Case study: a three-helix minibinder against the replication termination protein of Priestia

The target was the replication termination protein from Priestia, a member of a family that binds DNA and halts replication forks; the sequence used may be one domain of it.

Target sequence: MGEHQGRSFMIKQRAMLKACLITMIETENLYGLEFRDFIREQYRDVGYRPNHSEIYKSLHELMEEGIVQQHKMKNPGKKLQEVVYYKIIDKNKADLYQKQIRVELERCDRLVHKTLATIAK

The binder was a 90-residue minibinder, a small helical protein with no antibody framework.

Starting binder sequence: DDDDDDDDLEGRTYPQLIIDLQSFGLVGDYEAYLKKFKRFKKKAKKKAKSKKEFFRMLRRFIRAQFGEKLDDPDDIDMFINLLIKAVKAQ

Co-folded model of the target and the binder:
């Protein structure tokens, strides 16, 4: 009963944000300023509004963990302009991270639903 | 607490921070920005009468570069502080 007690029982917002960012890097062609707006639109109904600072910190952690890297490319159709994108560089690590986050999110989901049933009218 | 610790960003060099700024779309060309910053740094060191004044000038320089692209003062301050930390470490 007490094996999940403590300050880290609930998933941290940054851990969830990192999972969102991995998915977005894999499926969308976004750069840093676009991540915030995309996430804010997707999560508008629950009021989750990360700022650029939280996204920067999360991307930095993903880079330190060896999951994401910055990749420099020439912008097609634009003279002398470089573009830097975020890219998944270790698919296995990304998949393992997402697998672990899924387990943690499912646990949090069960906790929330049980609690709501207790306090609902 | 631990989620907001800026020490995670400690040890980043100024060149690394410029690449971060490129990946966020805040800086277009790495070499052009580095050249602009070096010119600013030279002028600011000559003009500033104290370290406090130098970093005030640096704040204004960075804000002029990014103020149009960043609408949240906390975001502007975070990127300014990252660059200030990198400058202090040199």
């Amino acid at each position: 009963m007490g094996e999940h007690q403590g300050r880290s029982f609930m998933i941290k917002q940054r851990a969830m944000l990192k999972a969102c960012l991995i998915t977005m890097i894999e499926t969308e062609n976004l750069y840093g300023l676009e991540f915030r707006d995309f996430i804010r639109e997707q999560y508008r109904d629950v009021g989750y509004r990360p700022n650029h600072s939280e996204i920067y910190k999360s991307l930095h952690e993903l880079m330190e963990e060896g999951i994401v890297q910055q990749h420099k490319m020439k912008n097609p159709g634009k003279k002398l302009q470089e573009v830097v994108y975020y890219k998944i560089i270790d698919k296995n690590k990304a998949d393992l991270y997402q697998k672990q986050i899924r387990v943690e999110l499912e646990r949090c989901d069960r906790l929330v639903h049980k609690t709501l049933a207790t306090i609902a009218k | 607490d631990d989620d907001d610790d800026d020490d995670d960003l400690e040890g980043r060099t100024y060149p690394q921070l410029i690449i971060d700024l490129q990946s966020f779309g805040l800086v277009g060309d790495y070499e052009a920005y580095l050249k602009k910053f070096k010119r600013f740094k030279k002028k600011a060191k000559k003009k500033a009468k104290s370290k406090k004044e130098f970093f005030r000038m640096l704040r204004r320089f960075i804000r002029a570069q990014f103020g149009e692209k960043l609408d949240d003062p906390d975001d502007i301050d975070m990127f300014i502080n990252l660059l200030i930390k990198a400058v202090k470490a040199q």

The site on the target was built from helices, strands and loops. Its helices supplied L33, R36, R40, H52, S53, Y56, K57 and H60, its strands Q70, K72, E82, V84 and Y86, and its loops G32, R49, N51, L80 and Q81. The surface was therefore rich in basic side chains, with the aromatic ring of Y56 among them.

The starting binder met this site with two regions. In the first, R12 in a loop hydrogen-bonded to the target's H60, while helix 1 brought I19 against Q70, D20 to hydrogen bonds with Y56 and Q70, Q22 to a hydrogen bond with E82, and F24 against H52 and Y56. In the second, helix 4 placed D75 beside N51, H52 and S53, with hydrogen bonds to the last two, and set M78 and L82 against Y56. Nobody has measured binding for any of these designs: the structures and the verdicts alike are computed predictions.

The first round made two swaps in binder helix 1, S to N at position 23 and F to W at position 24. Together they were predicted to be severely damaging, and the starting design remained the current lead. S23 had made only slight contact with the target's G32, V84 and Y86, whereas F24 had rested on H52 and Y56. The model gave no dependable placement for the variant, so its new contacts cannot be described. Both new side chains are larger than the old ones, which may have crowded the helix, but this round could not separate them.

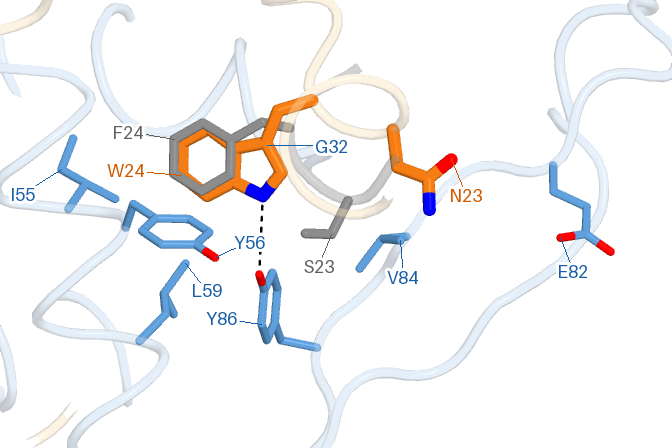
Close-up of S23N and F24W, with the old side chains in gray, the new ones in orange and target residues including Y56, E82 and V84 in blue. In every panel, a dashed line is a polar contact in that particular model; the description keeps to bonds found in a majority of the models.

The next round took a single swap, I to Q at position 19, also in helix 1. Predicted affinity was lower than the current lead's, and the swap was dropped. I19 had lain against the target's Q70; the new Q19 lay against K72 instead. Contact was moved rather than lost, so the likeliest reason is the change in character: a greasy side chain had been exchanged for a polar one that pays more to leave water.

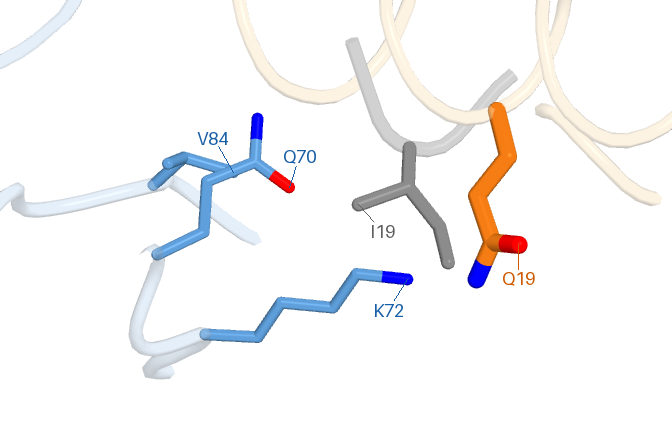
Close-up of I19Q with the target's Q70, K72 and V84.

Two swaps to phenylalanine followed, L to F at position 9, in a loop, and L to F at position 82, in helix 4. The pair was expected to be a stronger binder than the current lead, so both swaps were carried forward. L9 had made only marginal contact with the target's Y56, while F9 lay against Y56, K57 and H60. F82 kept the contact with Y56 that L82 already had. Elsewhere the binder's D71 gained a salt bridge with R40, and M78 lost its contact with Y56. The larger aromatic surface at position 9 may have helped, though the pair was not split and the credit cannot be assigned.

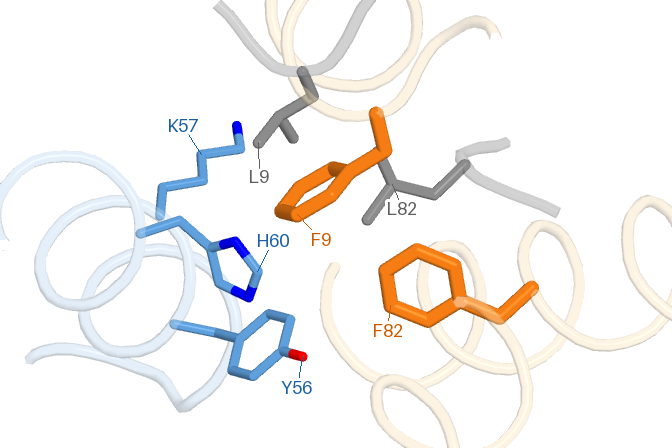
Close-up of L9F and L82F with the target's Y56, K57 and H60.

In the following round S23 was again changed to N, this time alone and on the new lead. The modelled interaction got much weaker, and the lead stood. S23 now hydrogen-bonded to the target's H52 and touched Y56; N23 turned to Q70 and V84, hydrogen-bonding to the former. The whole pose shifted. L21 reached Y56 and F24 reached G32 and L33, but D20 lost its hydrogen bond to Y56, the backbone of K69 lost one to R36, and D71 lost its salt bridge with R40. Asparagine is also polar, so its greater size is the likelier problem in a tight spot.

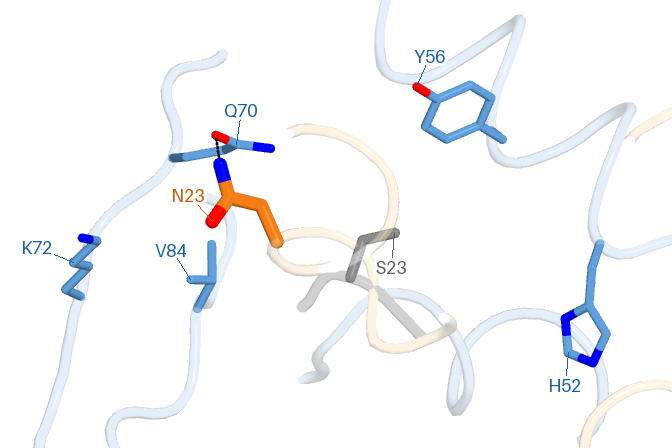
Close-up of S23N with target residues including H52, Y56, Q70 and V84.

Next came D to V at position 20, in helix 1, together with M to R at position 78, in helix 4. This pair was predicted to be heavily damaging, and neither swap was kept. D20 had hydrogen-bonded to the target's Y56, and M78 had sat against S53 and K57. No reliable pose came back for the variant. Valine cannot make the aspartate's hydrogen bond, and arginine would bring positive charge near K57; either could have contributed.

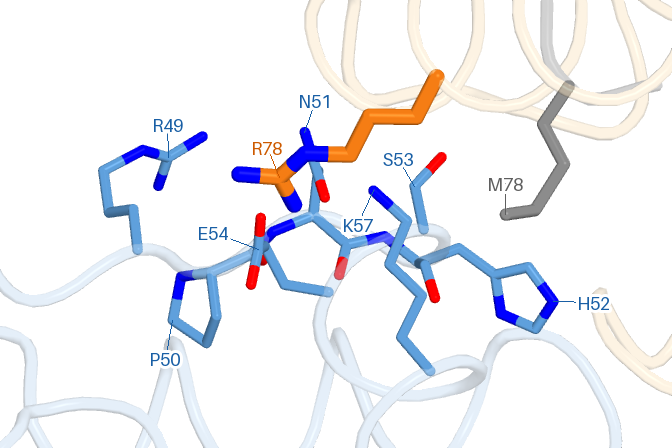
Close-up of M78R, the variant laid onto the earlier design's pose, with target residues including N51, S53 and K57.

Two loop positions changed in the round after that, L to Q at position 26 and D to Y at position 72. Predicted affinity was far lower, so the current lead was unchanged. L26 had only brushed the target's L33, while D72 had held N51 through a hydrogen bond and close contact. The variant's pose could not be trusted. Loss of the aspartate's carboxylate beside N51 is a plausible cause, but the effect of L26Q was never isolated.

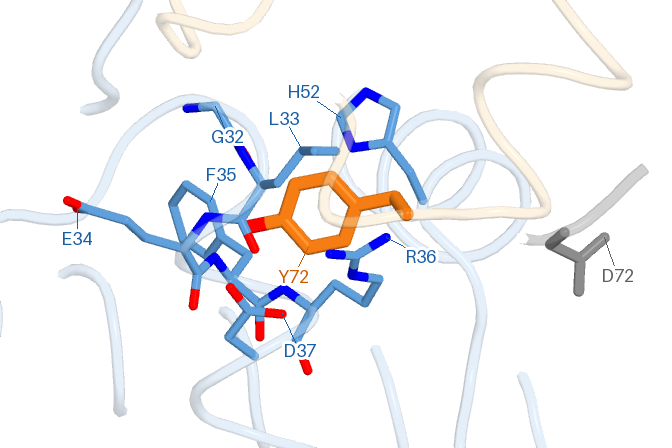
Close-up of D72Y, the variant laid onto the earlier design's pose, with target residues including L33, R36 and H52.

F to W at position 24 was then tried by itself. The variant was expected to be a weaker binder than the current lead, and F24 stayed. Both the old phenylalanine and the new tryptophan lay against the target's H52. Around them, R12 gained a hydrogen bond to Y56, M78 regained contact with Y56, and S23 moved from Y56 to V84. Because aromatic contact with H52 survived, the extra bulk of tryptophan, disturbing its neighbor S23, is the more likely difficulty.

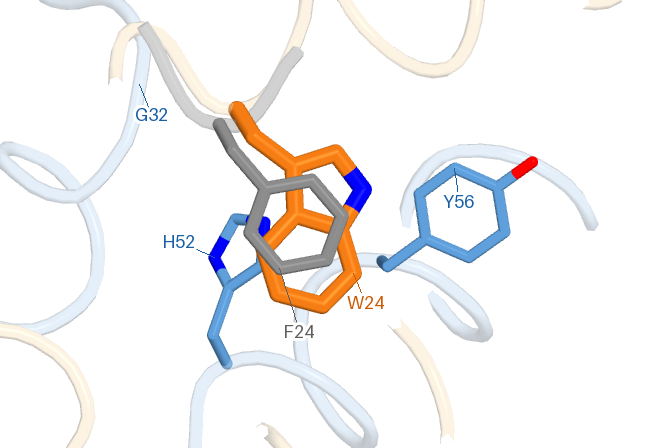
Close-up of F24W with the target's G32, H52 and Y56.

The next pair was D to S at position 5, in a loop, and S to K at position 23. It was predicted to be strongly damaging and was discarded. D5 had no steady contact with the target, while S23 had its hydrogen bond to H52 and its contact with Y56. The variant had no dependable pose. Lysine is long and positively charged, a doubtful match for a site already rich in basic residues, though D5S may also have mattered.

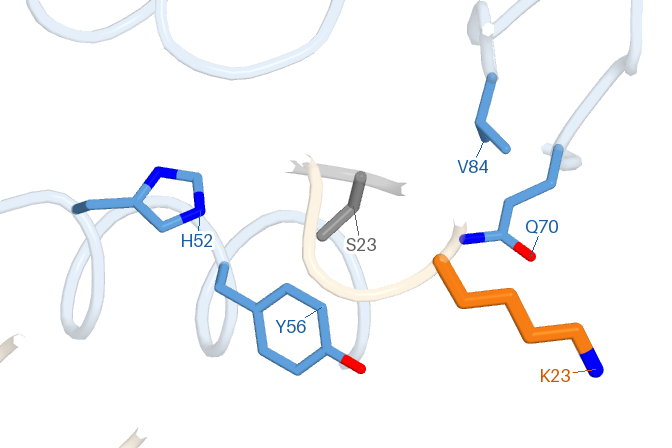
Close-up of S23K with the target's H52, Y56, Q70 and V84.

A further round combined G to M at position 25, in a loop, with D to E at position 75, in helix 4. The modelled interaction became much weaker, leaving the lead as it was. G25 had not touched the target steadily, but D75 had contacted N51 and H52 and hydrogen-bonded to H52 and S53. No trustworthy pose emerged. Glutamate keeps the negative charge but is longer, which may not suit so close a set of contacts; equally, methionine in place of glycine could have disturbed the loop.

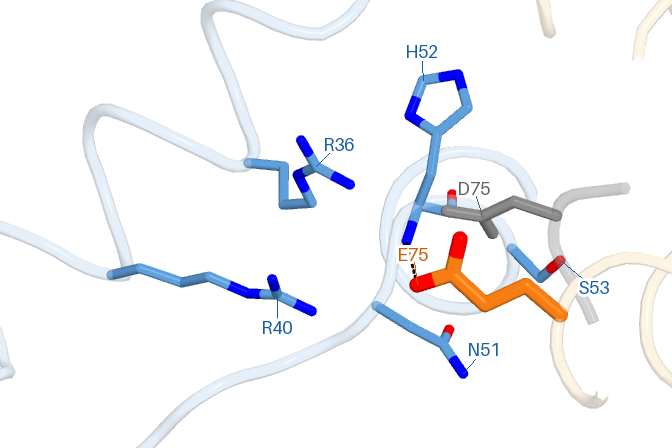
Close-up of D75E with the target's R36, R40, N51, H52 and S53.

D20 was changed alone in the round that followed, from D to Y. A far weaker binder was expected, and the aspartate was retained. It had hydrogen-bonded to the target's Y56 and lain against it; the tyrosine variant had no reliable pose to compare. Tyrosine can hydrogen-bond too, but it is much larger and lacks the negative charge, so it was a poor stand-in for the small acid.

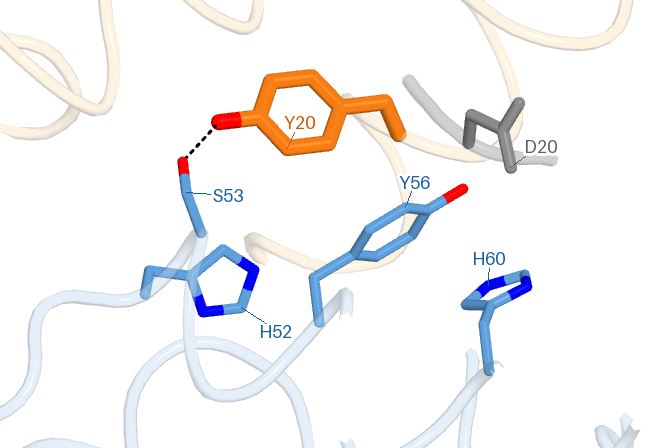
Close-up of D20Y with the target's H52, S53, Y56 and H60.

Then D29, in a loop, became Y. Predicted affinity fell sharply, and the swap was rejected. D29 had no steady contact with the target, and the variant's placement was not dependable. The contacts therefore do not explain this result; an effect on the binder's own fold is possible but was not shown.

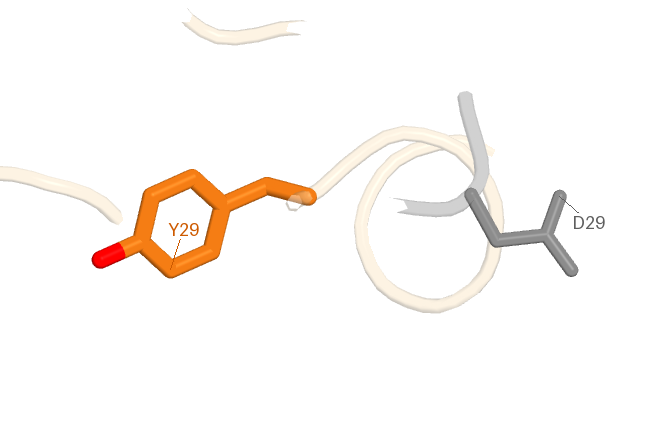
Close-up of D29Y, the variant laid onto the earlier design's pose, with no target residue close enough to be drawn.

F to H at position 9 and S to Q at position 23 were tried together. The double swap was predicted to be very damaging, so both original residues stayed. F9 had lain against the target's Y56, K57 and H60, whereas H9 made no steady contact. Q23 stayed against Y56 but lost the serine's hydrogen bond to H52. M78 gained contact with Y56, evidently too little to compensate. The lost contacts at both positions fit the prediction, without dividing the blame.

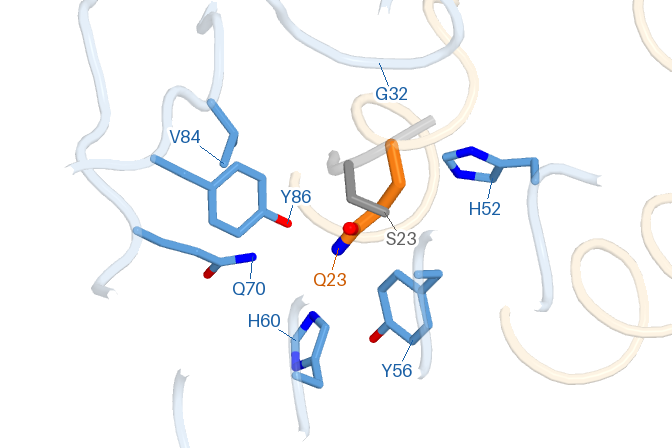
Close-up of S23Q with target residues including H52, Y56, Q70 and V84.

F9 changed again in the next round, to D, alongside K to Y at position 69 in helix 3. The pair was expected to bind much more weakly, and the current lead held. D9 lost all of the phenylalanine's steady contacts, while Y69 kept the hydrogen bond that the binder's backbone makes to the target's R36. M78 again gained Y56. A small charged side chain cannot replace the broad nonpolar surface of phenylalanine, though K69Y may have added to the harm.

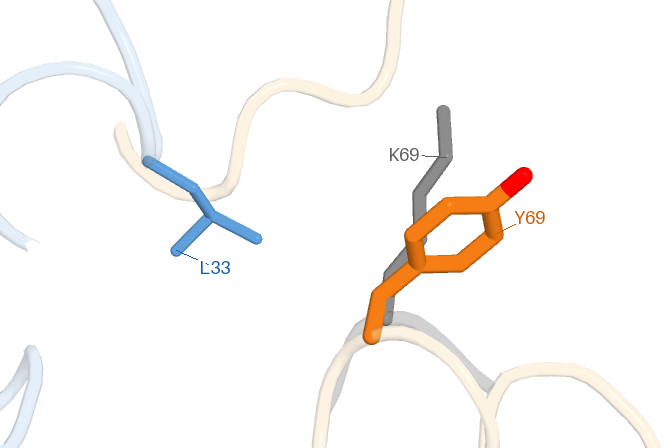
Close-up of K69Y with the target's L33.

F to H at position 9 was next made alone. Predicted affinity was lower than the current lead's, and F9 was kept. As in the double swap, H9 had no steady contact with the target, and M78 gained Y56. Histidine is aromatic as well, but smaller and more polar, which may be why it failed to hold the patch formed by Y56, K57 and H60. The drop was milder than when S23Q came with it, a hint that S23Q does harm of its own.

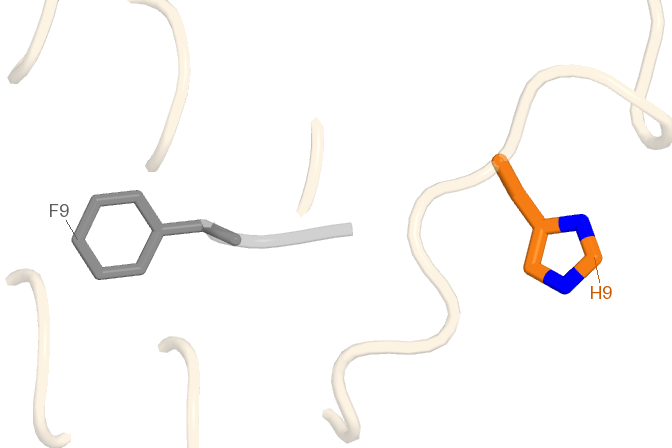
Close-up of F9H, the old binder laid onto the new pose, with no target residue close enough to be drawn.

Y30, in helix 2, was then cut back to A. The swap was predicted to be advantageous, and it joined L9F and L82F in the new lead. Neither Y30 nor A30 touched the target steadily. Elsewhere S23 gained contact with the target's V84, and M78 gained Y56. Those additions fit a stronger interaction, but how a change at position 30 led to them is not evident from the contacts.

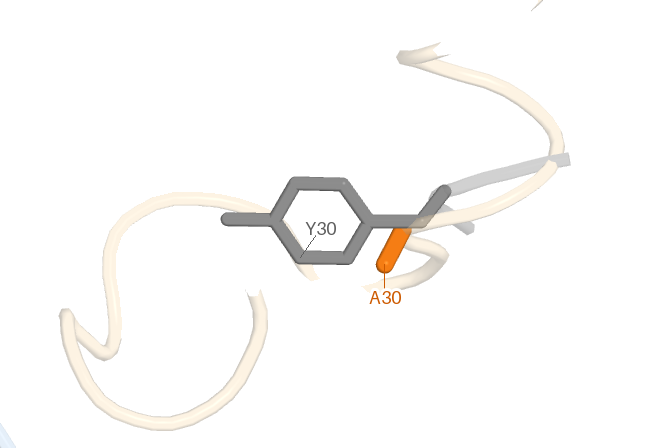
Close-up of Y30A, with no target residue close enough to be drawn.

On this new lead, F to W at position 24 was paired with E to D at position 53, in helix 3. The modelled interaction got much weaker, and neither swap was adopted. W24 kept the contact with the target's H52, and position 53 had no steady contact before or after. However, F9 lost K57 and H60, and S23 lost Y56. The bulk of tryptophan may again have disturbed its surroundings, while any part played by E53D remains unclear.

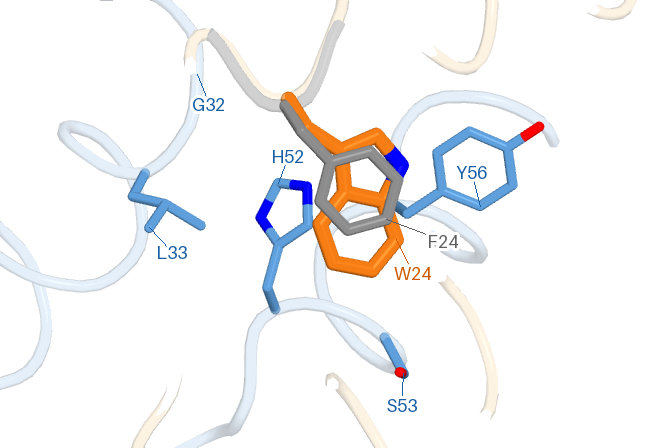
Close-up of F24W with target residues including L33, H52 and Y56.

F24W returned with a different partner, D to E at position 5. This pair too was expected to be a weaker binder, though the drop was less severe, and the lead was unchanged. Position 5 made no steady contact in either form. W24 again kept H52, and S23 again lost Y56, the same disturbance seen whenever this tryptophan could be placed with confidence.

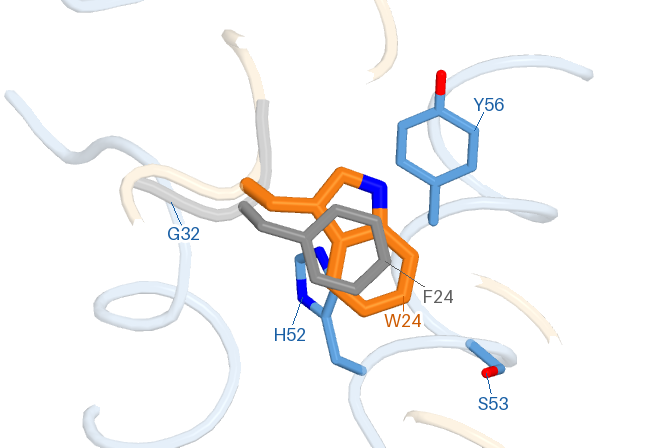
Close-up of F24W with the target's G32, H52, S53 and Y56.

M to F at position 78, in helix 4, was tested by itself. It was predicted to be severely damaging, and M78 stayed. The methionine had touched the target's S53, Y56 and K57; F78 kept the first two and lost K57. I19 gained Q70 and V84, and D20 gained a hydrogen bond to H60, but F9 lost K57 and H60 and S23 lost Y56. A stiff ring may fit less well here than methionine's flexible chain.

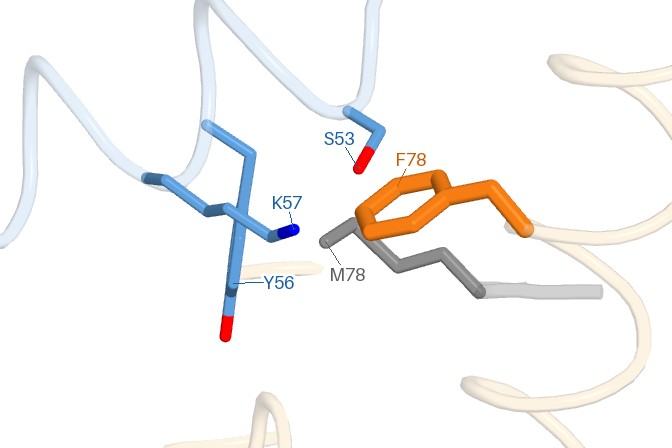
Close-up of M78F with the target's S53, Y56 and K57.

That ended the series. The best design overall was the lead carrying L9F, L82F and Y30A, with a predicted affinity far higher than the starting binder's.

Final binder sequence: DDDDDDDDFEGRTYPQLIIDLQSFGLVGDAEAYLKKFKRFKKKAKKKAKSKKEFFRMLRRFIRAQFGEKLDDPDDIDMFINFLIKAVKAQ

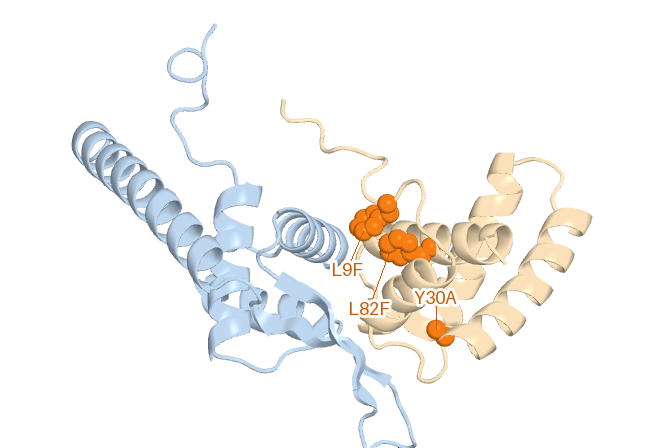
The whole final complex, with the target in pale blue, the binder in pale orange and the side chains that differ from the start as orange spheres.

For this target, the predictions favor a binder that combines a nonpolar patch around Y56 with small acids facing the basic and polar residues. F9 covers Y56, K57 and H60, and histidine there was predicted to be worse even alone. F82 also rests on Y56, but its benefit over leucine was never separated from that of F9. M78 spans S53, Y56 and K57; phenylalanine was strongly disfavored, and arginine failed in company with D20V. At position 19, isoleucine was preferred to glutamine.

In helix 1, the predictions favor keeping D20 as a small acid that bonds to Y56, since tyrosine alone was heavily penalized. Position 23 appears to want something as small as serine: asparagine alone was strongly disfavored, and glutamine and lysine did badly in pairs. At position 24, phenylalanine against H52 was preferred to tryptophan in every comparison. Nearby, Q22 hydrogen-bonds to E82, an untested contact that seems sensible to preserve.

Across the loop and helix 4, D71 forms salt bridges with R36 and R40, D72 bonds to N51, and D75 bonds to H52 and S53. Short acidic side chains suit this stretch, although D72Y and D75E were tried only alongside other swaps, so the evidence for each is indirect. What the predictions advise against is added bulk in helix 1, polar replacements in the nonpolar patch, and the assumption that residues away from the target are free to change: D29Y was strongly disfavored and Y30A favored, though neither position touched the target steadily.